# Side-chain replacements in a minibinder against a thaumarchaeote restriction endonuclease

A tyrosine, flanked on its helix by a methionine and a lysine, marks a largely helical site on this restriction endonuclease from a Marine Group I thaumarchaeote. The binder facing it is a 74-residue miniprotein.

Target sequence, possibly one domain of the enzyme: MKEEQLFDPMIAYLEKEGYSILEQHRGHEHGTDIVATKDGHKFLLELKGDPSDIAWFGALIYQIMKNIDGTSSDKYILVVSENYRKYAARCRFPLQKLSIMVYIVNENGVELFF

Starting binder: MNTAGMTVQERRRALPVLLREADEAIAAAGPDVGRSPRVRRRLRLIAALVSDDEEQTDEAFRVLLRGVRLPVAQ

Structure prediction before any mutation:
């Protein structure tokens, strides 16, 4: 799935799970891809779709690290296509050390990977 | 620096300074970003911050270095 194709399934999943969508930035728009709220917490989502590559995944990690405000209780989420599953698995420890959640989007829906 | 045992919040609080310094080093390196000692040192500090040991640090460092060589994504 291309990056643009991840938005609608992910937004539908978030709304079903009780989130409210504050912002979404598609294509070449500036800003965090999706900003959502639930239970008084703000969630910052970065989306990445096909083609998959470890270097693009590294860039994605670097980008989400730059979004982190160390003084806030905000939550940080990566949303990736199925072809990124193997790279998310390889990078589990750095992502978990920063409490960054990872969702996988495929033809079956949205899966919380960790 | 020894980062074993740091909490999530401690790691997140340490990141902004290291990322700012890494971004400065990346900008200064231009086409030589992957070979720049300054870039490599800064990325290795970031990698250590998210790792428990040297092996994990090496892996995180390699992934981040590959990422910063790419043009900035929009």

All structures and outcomes here come from computer prediction, not laboratory measurement. Each candidate is compared with the template, the best design so far.

At the start, binder helix 1 runs past the target's Y62, M65, K66 and L98. Helix 2 meets target M65, P94 and L98, and helix 3 reaches toward target I54, A55, W56 and C91.

## R13M

R13M is predicted to be strongly deleterious. In helix 1 of the template, R13 rests against the target's loop residue G70. With methionine, no reliable binding arrangement emerges. The lost positive charge may matter, but such a modest contact does not explain so large an effect.

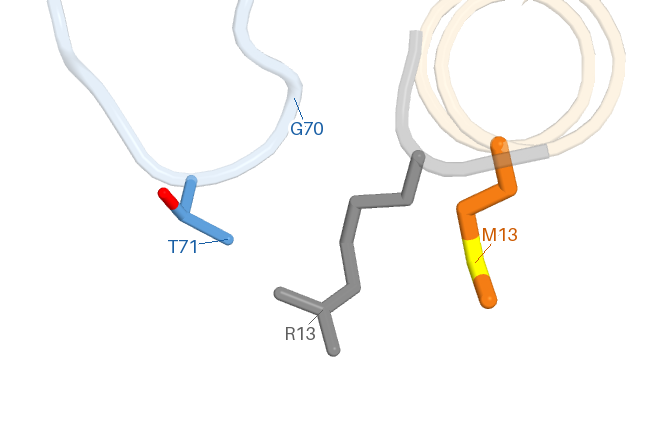
R13M laid onto the template's pose near target G70 and T71, with the old side chain gray, the new one orange and target residues blue. Here and below, any dashes link polar atoms that lie close in one sampled model; the discussion ignores those that don't recur across predictions.

## L70V

Predicted binding is greatly reduced by L70V. The binder's L70, in helix 3, lies against target A55 and W56, whereas the valine candidate cannot be placed with confidence. Valine is shorter and less favorable in a helix, but without a dependable structure the cause stays uncertain.

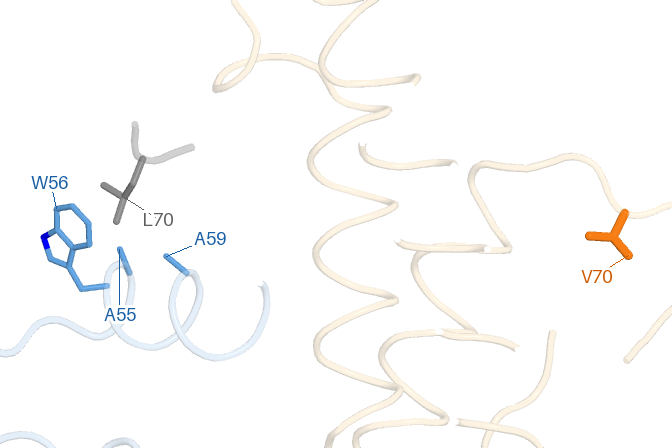
L70V laid onto the template's pose, with target A55, W56 and A59.

## L19S

With L19S, predicted binding is sharply reduced. The helix 1 leucine spans target Y62, M65 and K66, while serine reaches only K66. A small polar side chain probably leaves the tyrosine ring and methionine poorly covered, and new contacts from binder L15 and I26 do not appear to compensate.

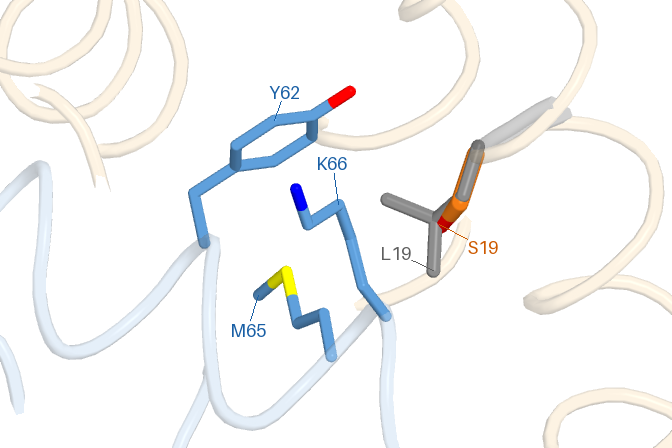
L19S beside target Y62, M65 and K66.

## L15I

L15I is predicted to be highly deleterious. Both side chains touch target M65 and L98 from helix 1, but binder V8 and R12 lose contact with L98 in the candidate. Isoleucine branches closer to the backbone than leucine, which may shift how the helix sits despite their equal size.

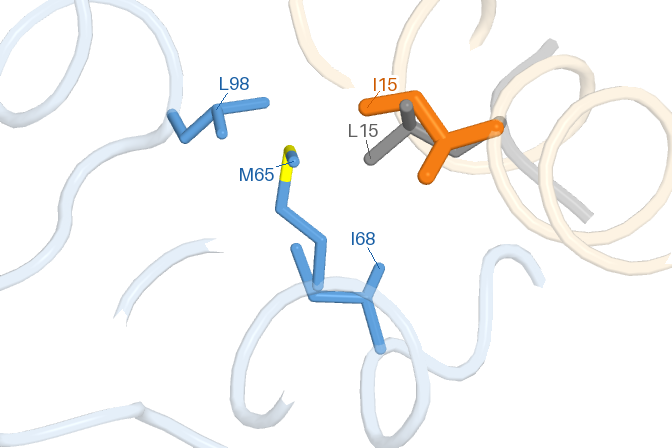
L15I among target M65, I68 and L98.

## A60F

A60F is predicted to be beneficial. Alanine at this helix 3 position makes no lasting contact, whereas phenylalanine reaches target I61, C91 and P94. The ring plausibly fills a vacant nonpolar space between target helices, outweighing contacts lost by binder Q56 and L64. This candidate becomes the template.

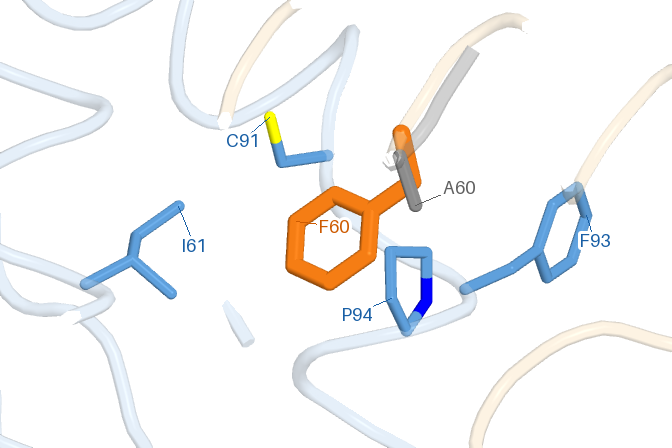
A60F with target I61, C91, F93 and P94.

## F60Y

F60Y leaves predicted binding unchanged. Tyrosine keeps the ring's contacts with target I61, C91 and P94 and also touches M65. The shared aromatic ring seems to do the work, with room for a hydroxyl but no evident reward for it. The template keeps F60.

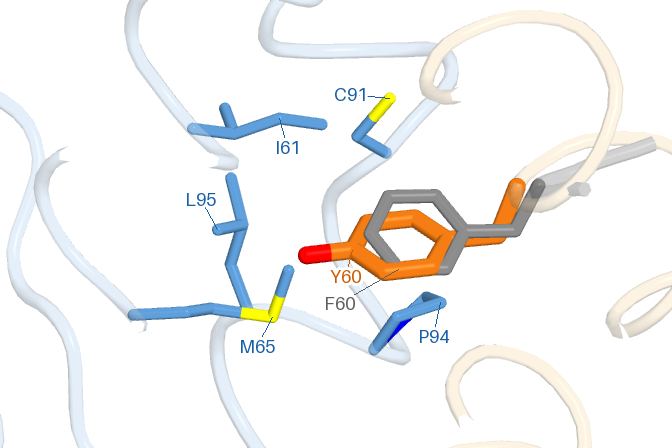
F60Y with target I61, M65, C91, P94 and L95.

## V8H

The replacement V8H is predicted to be neutral. Valine in helix 1 touches target L98 and S99, while histidine has no persistent partner. These contacts seem dispensable, although gains by binder I26, L43 and Q56 may offset their loss. V8 stays.

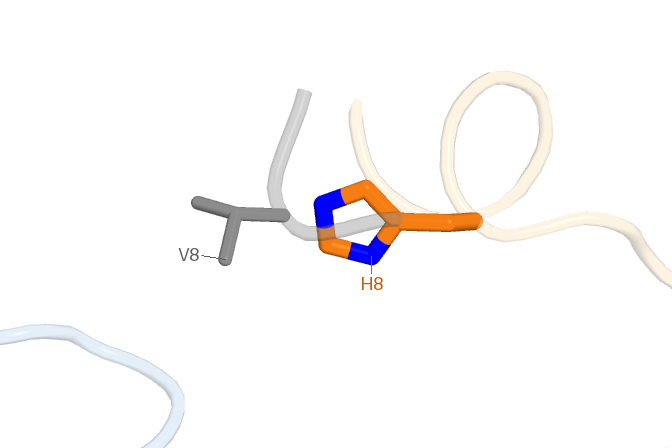
V8H with the old binder laid onto the new pose, and no target residue near enough to draw.

## V68A

Predicted binding is unchanged with V68A. Shortening this helix 3 side chain removes its contact with target Y62, while the backbone of binder L19 gains a hydrogen bond to that tyrosine. The valine appears to be a minor contributor, but remains in the template.

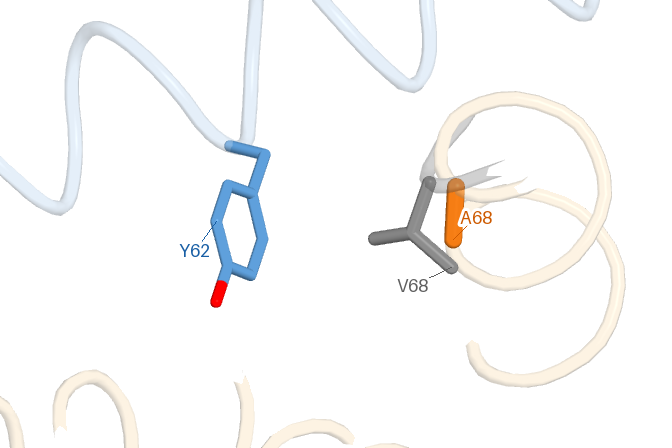
V68A beside target Y62.

## E59W

E59W is predicted to be neutral. In helix 3, a salt bridge to target R90 gives way to tryptophan contacts with R90, C91 and F93. Binder F60 and V63 meanwhile lose touch with C91, so the large ring may be trading one set of contacts for another. It is not adopted.

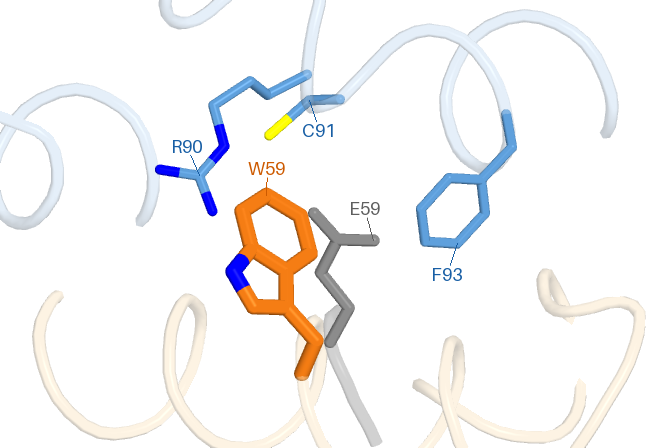
E59W with target R90, C91 and F93.

## R11S and I46W

Together, R11S and I46W are predicted to be strongly deleterious. Serine in helix 1 removes a positive charge near target K97, along with most of that contact. Tryptophan in helix 2 keeps target M65 and adds L98, but binder R12 loses its contact with target I68 and its hydrogen bond to the D74 backbone. Crowding by the ring is plausible, though neither replacement is tested alone.

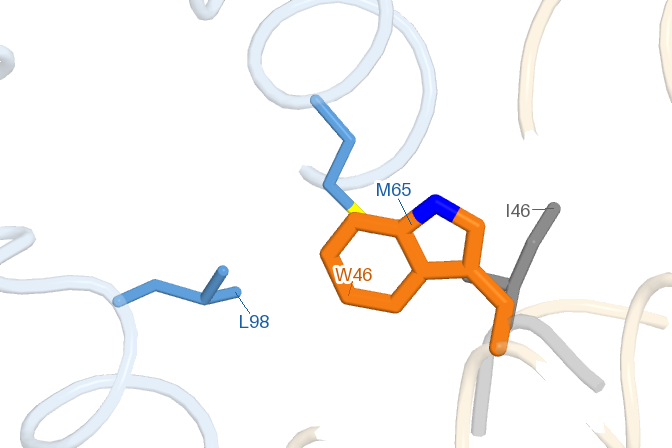
I46W beside target M65 and L98.

## R11H and I26M

Predicted binding is reduced by R11H with I26M, both in helix 1. Histidine still touches target K97 without arginine's charge repulsion, and methionine meets target Y62, which isoleucine only grazes. However, binder R12 loses contact with target L98 and its hydrogen bond to the S99 backbone. Those losses may outweigh the local gains, but cannot be assigned to either replacement.

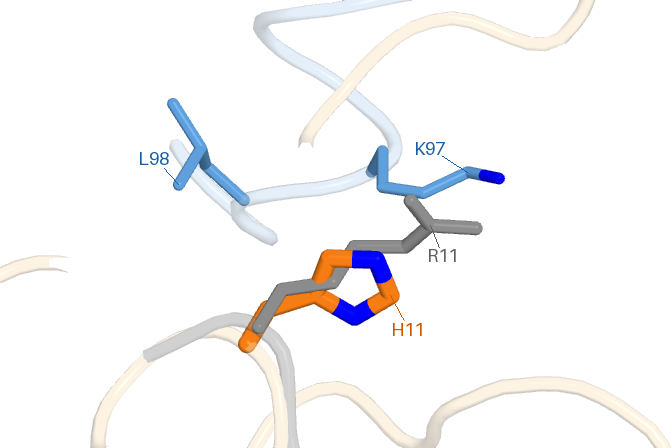
R11H beside target K97 and L98.

## R66I

R66I is predicted to be neutral. Arginine and isoleucine both lie against target A55 from helix 3. An alanine offers only a small nonpolar surface, which either side chain can apparently cover, so the charge seems unnecessary. The template is retained.

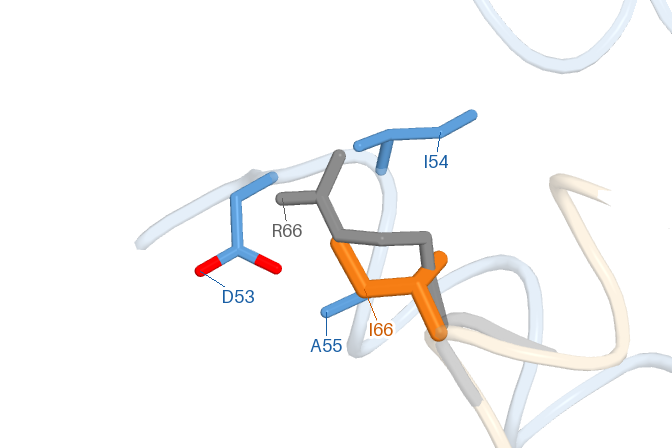
R66I with target D53, I54 and A55.

## D52E and V63D

The pair D52E and V63D is predicted to be deleterious. Glutamate in the loop before helix 3 preserves the salt bridge to target K97. Within that helix, aspartate keeps target I54 and pairs with R90, but loses C91, as does binder F60. Placing a charge against this nonpolar patch may cost more than the new salt bridge returns, although the replacements are not separated.

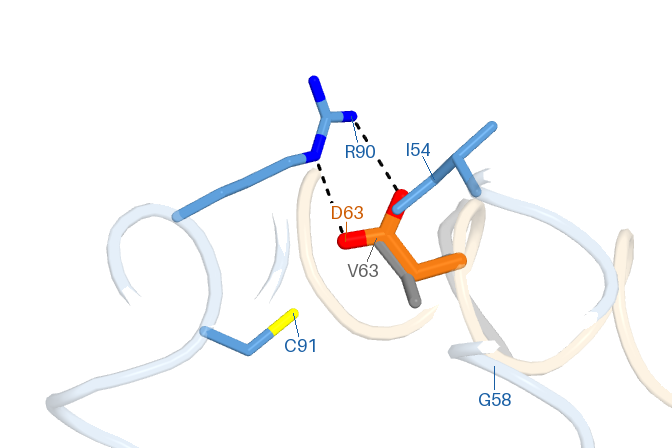
V63D among target I54, G58, R90 and C91.

## A22V and E59Y

With A22V and E59Y, predicted binding is unchanged. Valine in helix 1 makes fuller contact with target Y62 than alanine does. Tyrosine gives up the salt bridge to target R90 and lies against I54, R90 and C91. As with E59W, added surface brings no net gain, and neither replacement is kept.

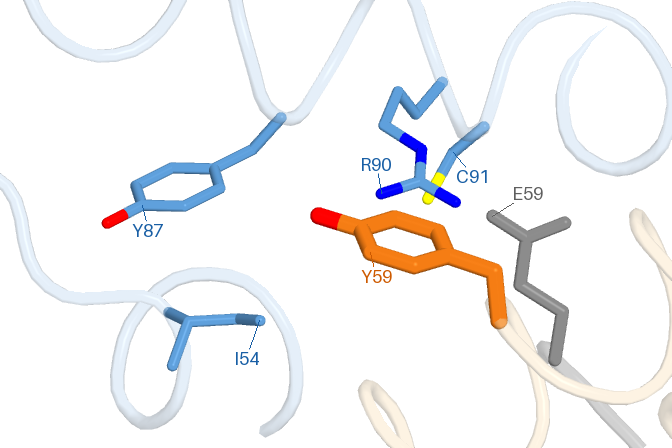
E59Y with target I54, Y87, R90 and C91.

## Q9Y and I46L

Q9Y combined with I46L is predicted to be deleterious. In helix 1, glutamine's hydrogen bond to the target G70 backbone disappears, and tyrosine finds no regular partner. In helix 2, leucine only brushes target Y62 and M65, where isoleucine sits against M65. Either loss could account for the result.

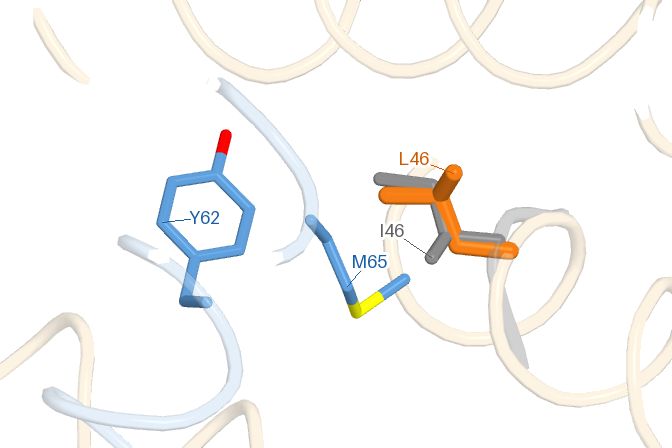
I46L near target Y62 and M65.

## R66L and P71L

Predicted binding is improved by R66L with P71L, both in helix 3. L66 keeps arginine's contact with target A55. Proline has no sustained contact, but L71 reaches target A59, Y62 and Q63, and binder Q74 now meets target W56. Leucine also restores a backbone NH, which may steady the helix end. The neutral R66I result points toward P71L as the source of the gain, without isolating it. Both replacements enter the template.

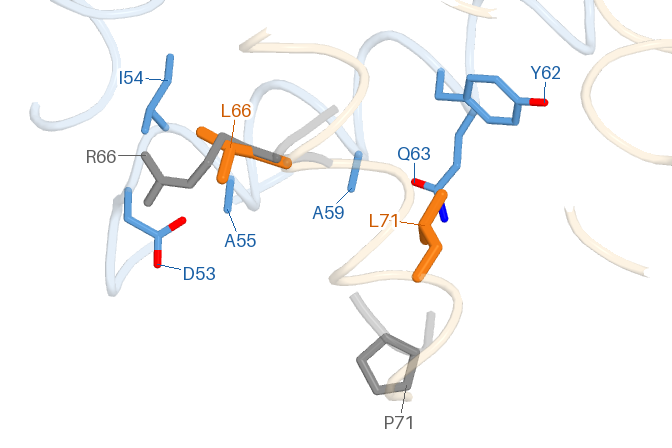
R66L and P71L with target D53, I54, A55, A59, Y62 and Q63.

## D23E and L70A

D23E with L70A is predicted to be neutral. Glutamate in helix 1 preserves the hydrogen bond to target Y62 and the salt bridge to K66, and lies more fully against both. Alanine keeps target W56 but loses A55. Lost bulk alone is therefore a poor explanation for the earlier L70V result. Valine's branching may matter, or L71 or E23 may compensate here. The template stands.

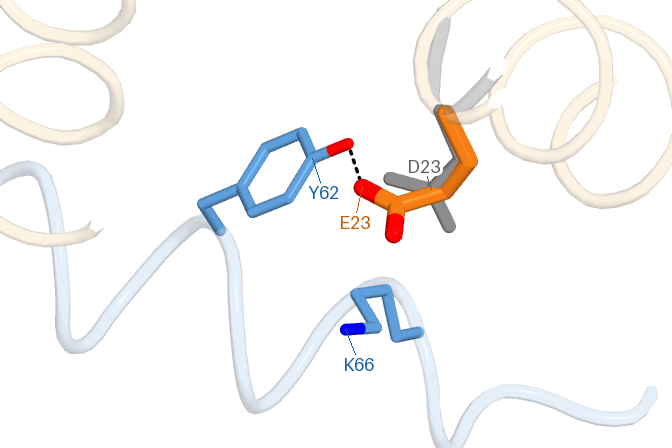
D23E beside target Y62 and K66.

## E59Q and Q74I

Predicted binding is unchanged by E59Q with Q74I. In this template, binder E59 only skims target R90, so glutamine's lack of contact probably costs little. At the binder's C terminus, isoleucine touches target W56 just as glutamine does. Neither replacement is carried forward.

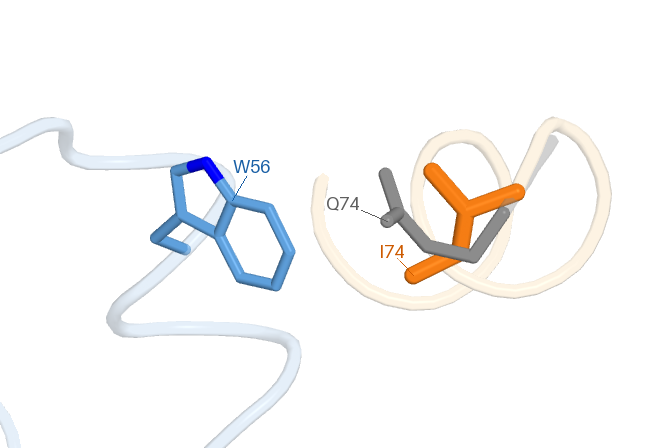
Q74I beside target W56.

## The final design

The best design carries A60F, R66L and P71L, all in helix 3. Its interface is modelled with confidence, and its predicted binding is greatly improved over the start.

Final binder: MNTAGMTVQERRRALPVLLREADEAIAAAGPDVGRSPRVRRRLRLIAALVSDDEEQTDEFFRVLLLGVRLLVAQ

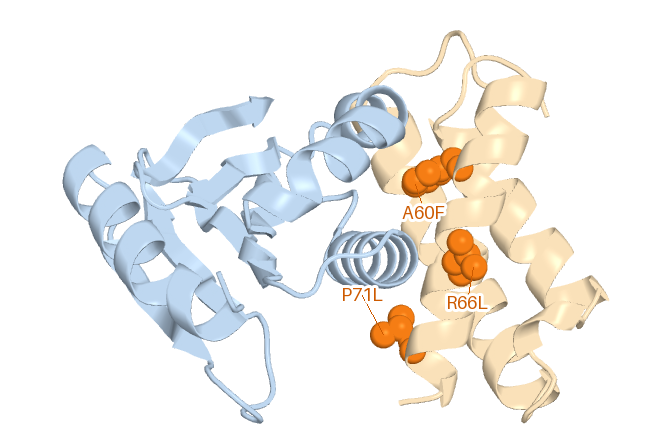
The final complex, with the target pale blue, the binder pale orange and the side chains that differ from the start as orange spheres.

## What this target wants from a binder

The predictions favor nonpolar side chains that fit closely along the target's helices. Binder positions 15 and 19 favor leucine over the alternatives tried, covering target Y62, M65 and L98. Position 60 favors an aromatic ring, phenylalanine or tyrosine, against target I61, C91 and P94. Leucines at 66 and 71 are favored as a pair, facing target A55, A59, Y62 and Q63. On less direct evidence, I46 suits target M65 and V63 suits target I54 and C91.

Polar contacts border this surface. The best model has binder Q9 and R12 hydrogen bonding to the target backbone, and acidic residues at 23 and 52 pairing with target K66 and K97. R13 is worth keeping, though its role is unexplained. Binder positions 8, 59 and 68 tolerate the changes tried.

The predictions argue against methionine at 13, serine at 19, and branching next to the backbone at 15 or 70. More tentatively, they discourage a charge at 63 and changes at 11 or 46. Extra contacts alone do not assure a predicted gain: both improvements involve placing a nonpolar side chain against target surface that its position previously failed to reach.